Q: What is the target, and where does the binder sit on it?

A: It is a Cro/C1-type HTH DNA-binding domain-containing protein from Bacillales, possibly just one domain of it. The binder, a nanobody, lies across several helices and their adjoining loops.

Q: Here is the target sequence: MRKVRCNLKAILEERGMEQKELAQITGIREATISELCRDINKMFPRTVIDKIADALQIDDINLLISIQDEKDGSRSE

And here is the starting nanobody: QLQLVESGGGLVQAGGSMRLSCAASRNDGILGMGWHRQAPGKQRELVAKIYDDHIFYADSVKGRFTISRDNTKNTVYLQMNSLKVEDTAVYYCAALVRNELGAYWGQGTQVTVSS

Backbone model:
Amino acid sequence: MRKVRCNLKAILEERGMEQKELAQITGIREATISELCRDINKMFPRTVIDKIADALQIDDINLLISIQDEKDGSRSE
Amino acid sequence: QLQLVESGGGLVQAGGSMRLSCAASRNDGILGMGWHRQAPGKQRELVAKIYDDHIFYADSVKGRFTISRDNTKNTVYLQMNSLKVEDTAVYYCAALVRNELGAYWGQGTQVTVSS
Repeated sequence: MRKVRCNLKAILEERGMEQKELAQITGIREATISELCRDINKMFPRTVIDKIADALQIDDINLLISIQDEKDGSRSE
Repeated sequence: QLQLVESGGGLVQAGGSMRLSCAASRNDGILGMGWHRQAPGKQRELVAKIYDDHIFYADSVKGRFTISRDNTKNTVYLQMNSLKVEDTAVYYCAALVRNELGAYWGQGTQVTVSS
């Protein structure tokens, strides 16, 4: 079964960027950033995606959000 | 590829001052530059960062440390005043580049504050 995954936690870790820094840059509440990093959010509002992509300066949405097949726990490694 | 050249570390007495500098090998697409530090047995922590038009400081260094940037040289400076023994750490320059997921890190420079 394919599942949508949010990669924001890994991006912030790779960049050495704290969640509160991203919240300050984007104006998004820290609680919303935390939910995205924990991959427990129910929705991806367009404006949230726009603000995060602009703050991180990424043009490829697949860096932020990806579809992964979770059959039998297969990870592409 | 981006190389970061750090300079300015060393030994200093408590209460003293030190200035770190970090030069990037190119200037295209750099979103931000700053400093992190890691003391023995501790996790690496942000010290100061300039990211686009935002400046961030760790609470532990506010009022003592100042980050600045020379736009013409792709160089960032960390002025460290009123140094404490607790500031002893390896200081790493970091840079963030457009359309790259990870940061570039310098090799680190030791700052030792003796009492």

Which residues make up the site?

A: On the target, mainly Ile11, Glu14 to Met17, Glu21, Gln24, Ile25, Asp54 to Asp59, and Leu63. Numbering runs sequentially along each chain, not by an antibody scheme. All structures and changes in binding here are computed, not measured.

Q: Does N99H in the binder improve recognition of the target?

A: No, predicted recognition worsens. Asn99 in CDR3 hydrogen-bonds to the target's Gln57 backbone and to both the backbone and side chain of Asp59. The mutant has no reliable pose, but histidine may fit that network poorly.

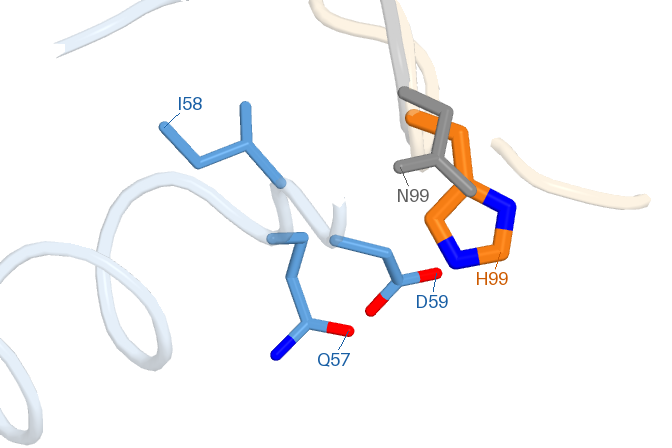
N99H laid onto the earlier design's pose, with the old side chain gray, the new one orange, and target Gln57, Ile58 and Asp59 blue. Throughout, dashed lines are the polar contacts of just the one model drawn; some don't hold up in repeat predictions, and the text doesn't count them.

Q: Does R98N weaken or strengthen the association?

A: It is predicted to weaken it. Arg98 in CDR3 rests against and hydrogen-bonds to target Gln57, and forms a salt bridge with Asp59. Short, neutral asparagine cannot supply that charge pairing, though its own placement is uncertain.

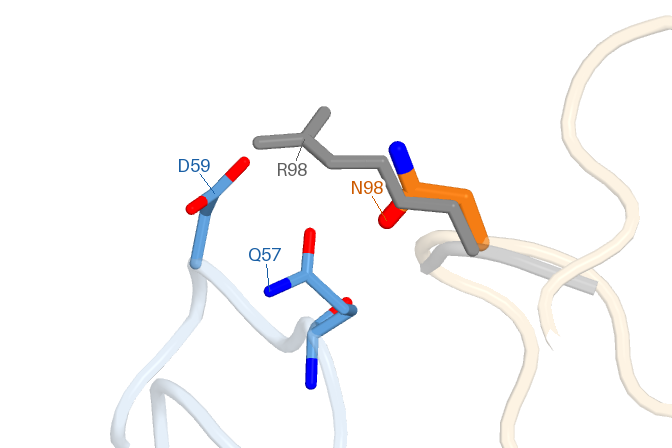
R98N beside target Gln57 and Asp59.

Q: What happens to binding with H54Y?

A: Predicted binding decreases. His54 in CDR2 lies against target Ile25. The larger tyrosine may not fit there, but no dependable pose confirms this.

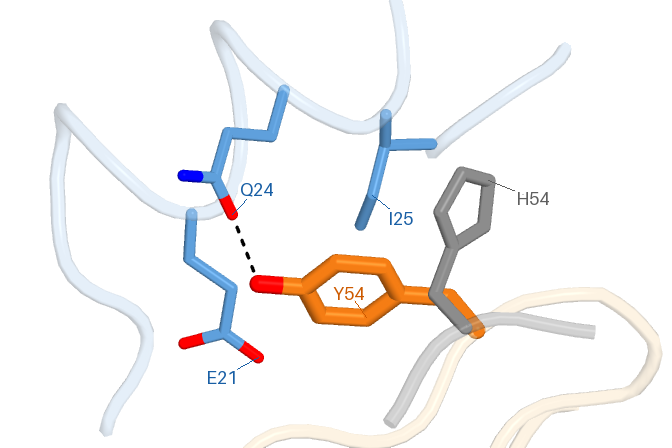
H54Y with target Glu21, Gln24 and Ile25.

Q: Tell me whether F56M binds better or worse than the running best.

A: Worse, by prediction. Phe56 in CDR2 covers target Glu21, Gln24 and Ile25. Methionine's position is unresolved; a flexible chain probably covers this helix surface less well than a flat ring.

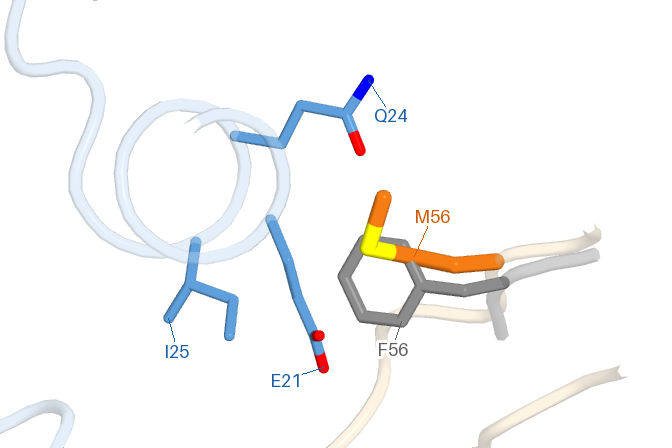
F56M with target Glu21, Gln24 and Ile25.

Q: Does L96D confer better recognition?

A: No, computed recognition worsens. Leu96 in CDR3 leans on target Arg15. Aspartate might seem a natural partner for arginine, but no trustworthy pose emerges, and the nonpolar contact may matter more.

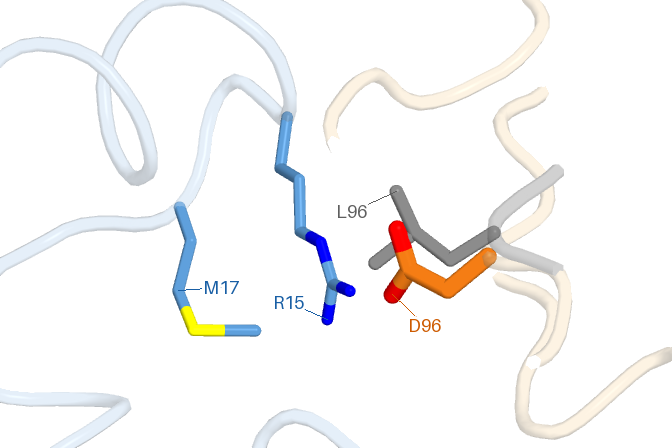
L96D near target Arg15 and Met17.

Q: Is the association weaker or stronger with A103F?

A: Weaker, as modelled. Ala103 in CDR3 makes a backbone hydrogen bond with target Glu14 and sits against Arg15. The mutant cannot be placed with confidence, but a bulky ring could crowd that close approach.

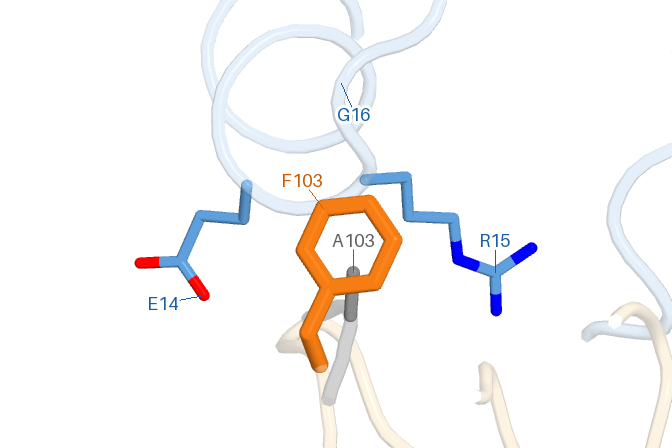
A103F beside target Glu14, Arg15 and Gly16.

Q: Suppose G102P goes in. What happens to binding?

A: Predicted binding increases, and this mutant replaces the starting design as the running best. Gly102 in CDR3 only grazes target Glu14 and Arg15, and proline just brushes Glu14, while the binder's Leu101 gains packing against Glu14. Proline restricts the backbone, so it may hold the loop in a useful shape.

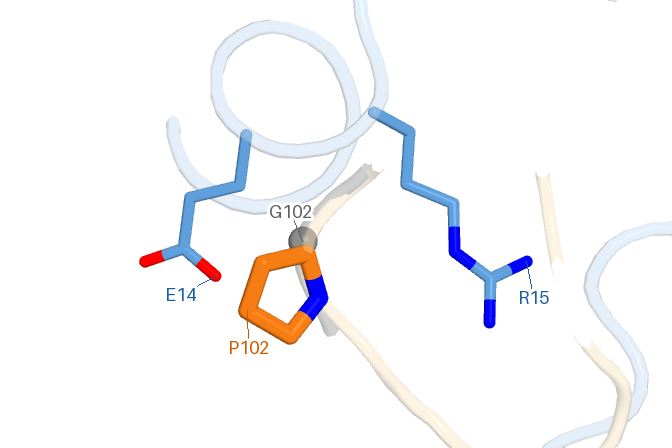
G102P near target Glu14 and Arg15.

Q: Does L101D leave binding better or worse than the running best?

A: Worse, in the prediction. Leu101 in CDR3 contacts target Ile11 and Glu14, and its backbone hydrogen-bonds to Arg15. Aspartate gains a salt bridge with Arg15 but gives up Ile11 and brings a like charge near Glu14. The binder's Glu100 also loses its backbone bond to Arg15. The new charge pair apparently cannot cover those costs.

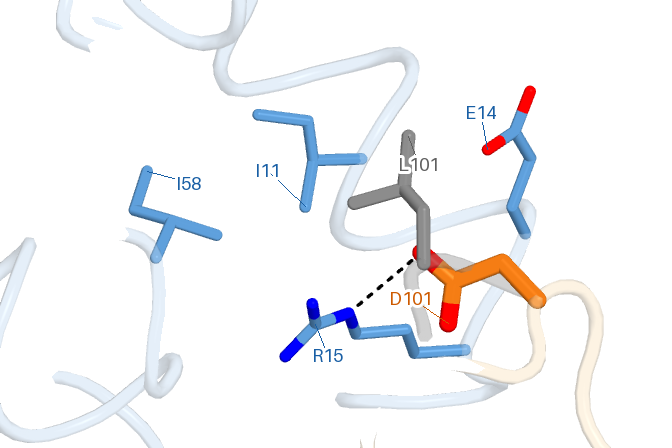
L101D among target Ile11, Glu14, Arg15 and Ile58.

Q: With the binder's Pro102 in place, does L96D improve recognition?

A: No, predicted recognition again worsens. Aspartate rests against target Arg15 as leucine does, without forming a salt bridge. The binder's Leu101 and Pro102 gain some packing, but Leu101 loses its backbone bond to Arg15, suggesting an unfavorable shift in the loop.

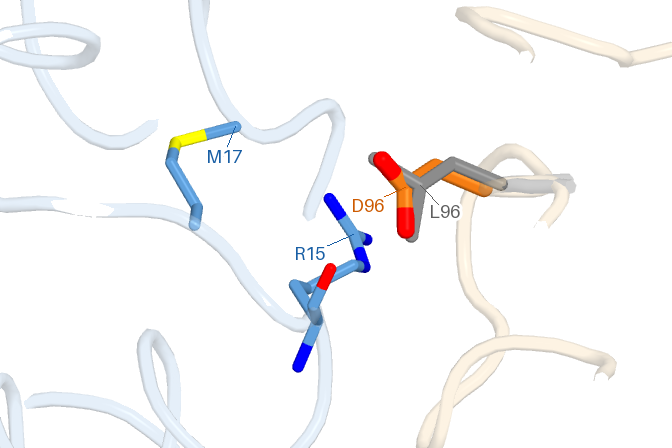
L96D with target Arg15 and Met17.

Q: Does D52R weaken or strengthen the association?

A: It strengthens the predicted association and is carried forward. Asp52 in CDR2 has no lasting target contact. Arginine forms a salt bridge with target Asp54, hydrogen-bonds to the backbones of Asp54 and Ala55, and lies against Gln57. Its reach and positive charge both seem to suit this acidic spot.

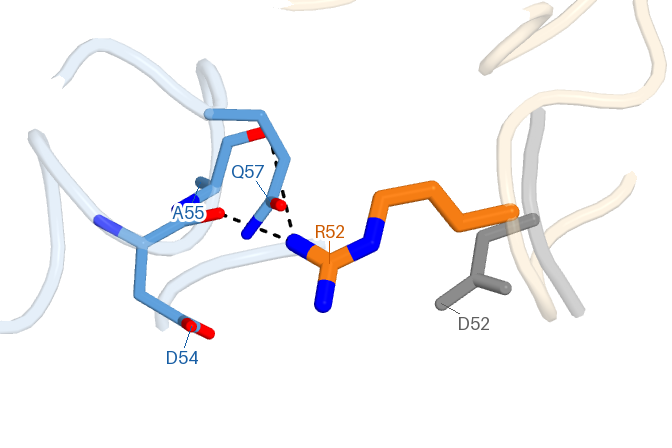
D52R with target Asp54, Ala55 and Gln57.

Q: What does introducing E100R do to binding?

A: Predicted binding stays about level, so Glu100 remains. Either residue at this CDR3 position hydrogen-bonds to target Arg15 through its backbone, which may be why reversing the charge matters so little.

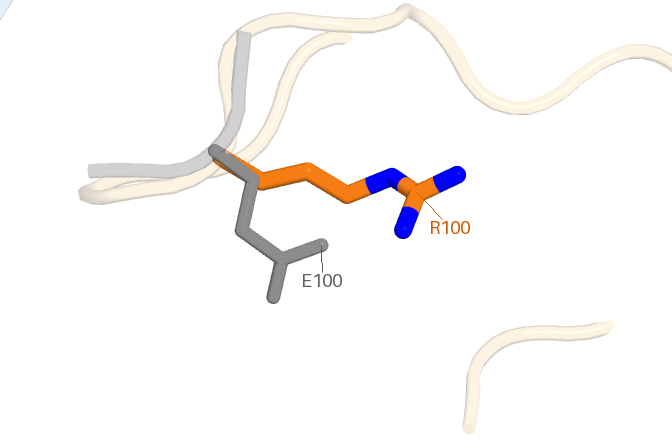
E100R, with no target residue near enough to draw.

Q: Tell me how L101V compares with the running best.

A: It is predicted to bind far worse. In the running best, Leu101 nestles against target Ile11 and Leu63 and keeps its backbone bond to Arg15. Valine may be too short for that hydrophobic patch, although the lack of a reliable pose leaves this tentative.

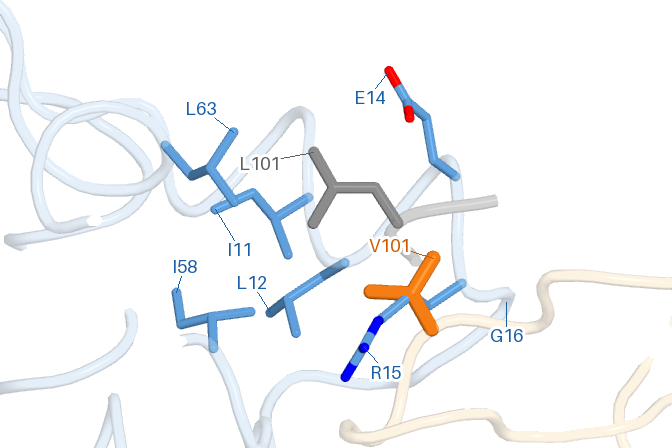
L101V laid onto the earlier design's pose, near target residues including Ile11, Arg15 and Leu63.

Q: Does Y51M improve recognition?

A: No, predicted recognition falls sharply. Tyr51 in CDR2 presses against target Met17 and Ile25 and hydrogen-bonds to the Ala55 backbone. Methionine keeps the packing but loses the bond, and the binder's Arg52 loses its own bond to Ala55. Contacts gained by binder Leu96 and Arg98 do not compensate, which suggests that the tyrosine hydroxyl matters.

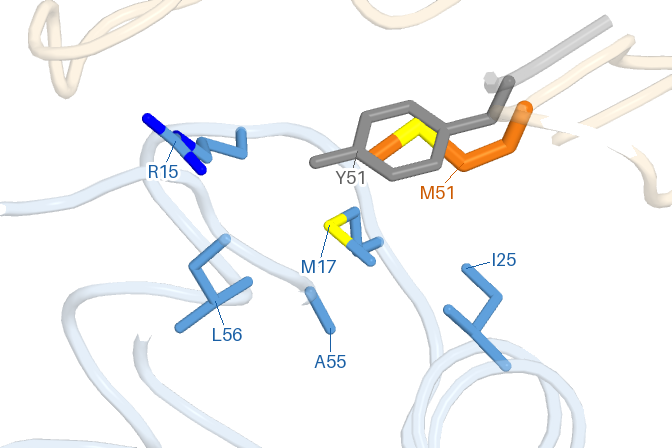
Y51M with target Arg15, Met17, Ile25, Ala55 and Leu56.

Q: Does L101I loosen or tighten the association?

A: It greatly loosens it in this prediction. Leucine contacts target Ile11, Leu63 and Arg15, whereas the mutant has no convincing pose. Isoleucine is equally large and hydrophobic, and the contacts do not explain so steep a drop.

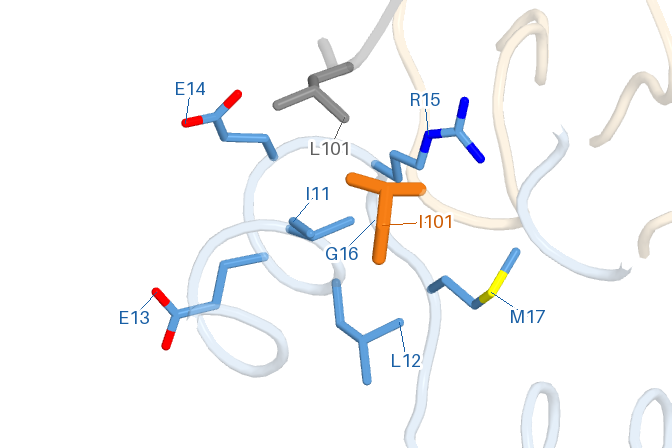
L101I laid onto the earlier design's pose, beside target Ile11 through Met17.

Q: And what happens with E100D?

A: Computed binding hardly moves, and the running best stands. The binder's backbone bond to target Arg15 gives way to a glancing contact, so even that bond appears dispensable.

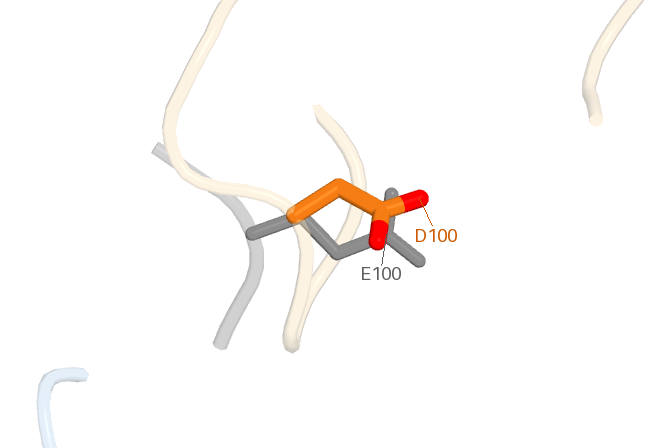
E100D, with no target residue close enough to show.

Q: Is L31I better or worse than the running best?

A: Better, by prediction, and the substitution is kept. Both side chains at this CDR1 position rest on target Gln57. Elsewhere, binder Asn99 gains packing against target Asp59, while binder Arg52 loses its bond to target Ala55. The different branching may adjust the fit, but the contacts give no clear cause.

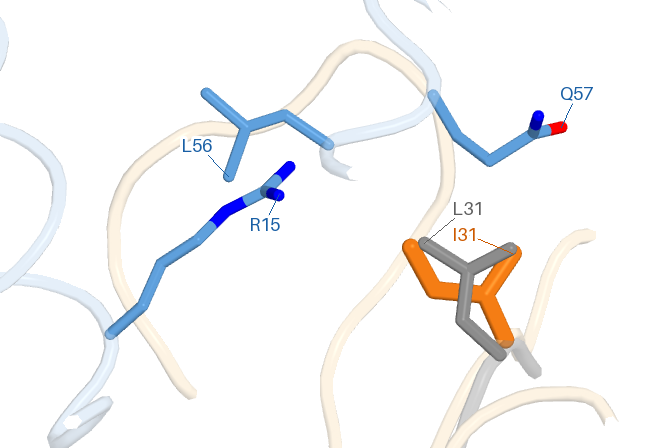
L31I near target Arg15, Leu56 and Gln57.

Q: Does F56N give improved recognition?

A: No, modelled recognition worsens. Where phenylalanine spans target Glu21, Gln24 and Ile25, asparagine scarcely reaches Glu21. Binder Arg52 regains its bond to target Ala55, but binder Leu101 and Ala103 lose their backbone bonds. Together with F56M, this points to a need for the broad aromatic face.

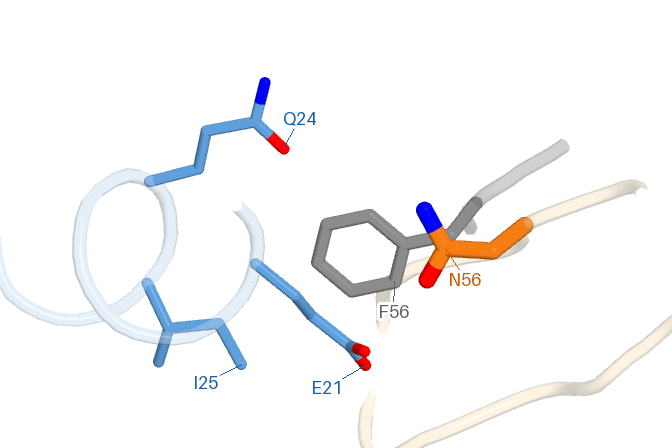
F56N with target Glu21, Gln24 and Ile25.

Q: Now that the binder carries Ile31, does L101I weaken or strengthen the association?

A: It is predicted to strengthen it, and it joins the running best. Isoleucine keeps leucine's packing with target Ile11 and Leu63 and the backbone bond to Arg15, and adds contact with Glu14. Only L31I separates this mutant from the earlier, much poorer L101I mutant. The effect may depend on that background or reflect uncertainty in the earlier pose; the contacts do not settle which.

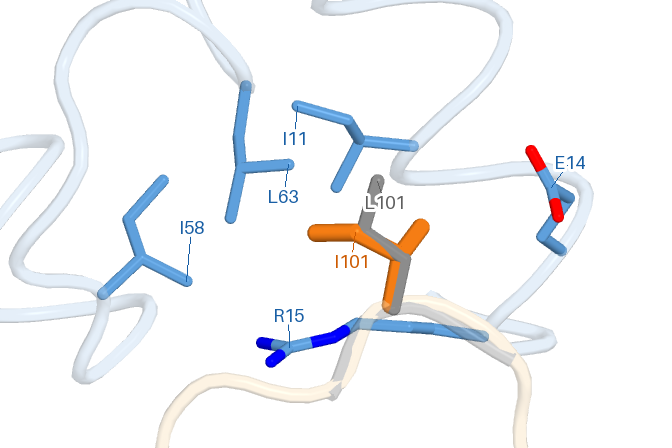
L101I among target Ile11, Glu14, Arg15, Ile58 and Leu63.

Q: Which design comes out best overall?

A: The one combining L31I, D52R, L101I and G102P. It is predicted to bind far better than the start, with a confidently modelled interface. Its sequence is: QLQLVESGGGLVQAGGSMRLSCAASRNDGIIGMGWHRQAPGKQRELVAKIYRDHIFYADSVKGRFTISRDNTKNTVYLQMNSLKVEDTAVYYCAALVRNEIPAYWGQGTQVTVSS

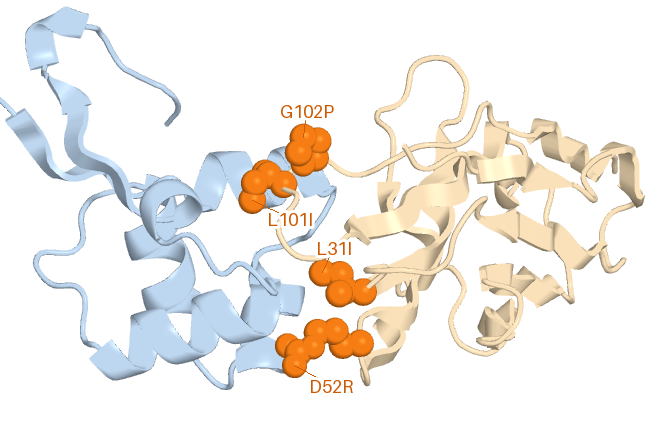
The whole final complex, with the target pale blue, the binder pale orange, and side chains that differ from the start as orange spheres.

Q: What does this target want from a binder?

A: In CDR2, the predictions favor Arg52 against target Asp54, Tyr51 for both packing and a hydrogen bond, and His54 and Phe56 over target Ile25. The binder's His36 and Lys49 also bond to the target, but no mutant probes them.

In CDR3, they favor nonpolar Leu96 and small Ala103 beside target Arg15, Arg98 and Asn99 along the target's Gln57 loop, and proline at 102. Position 101 does best with a leucine-sized hydrophobic side chain facing target Ile11 and Leu63, with isoleucine preferred only alongside the favored Ile31 in CDR1. Position 100 tolerates either charge.

The predictions disfavor aspartate at binder positions 96 or 101, valine at 101, larger rings at 54 or 103, and loss of the aromatic side chains at 51 or 56.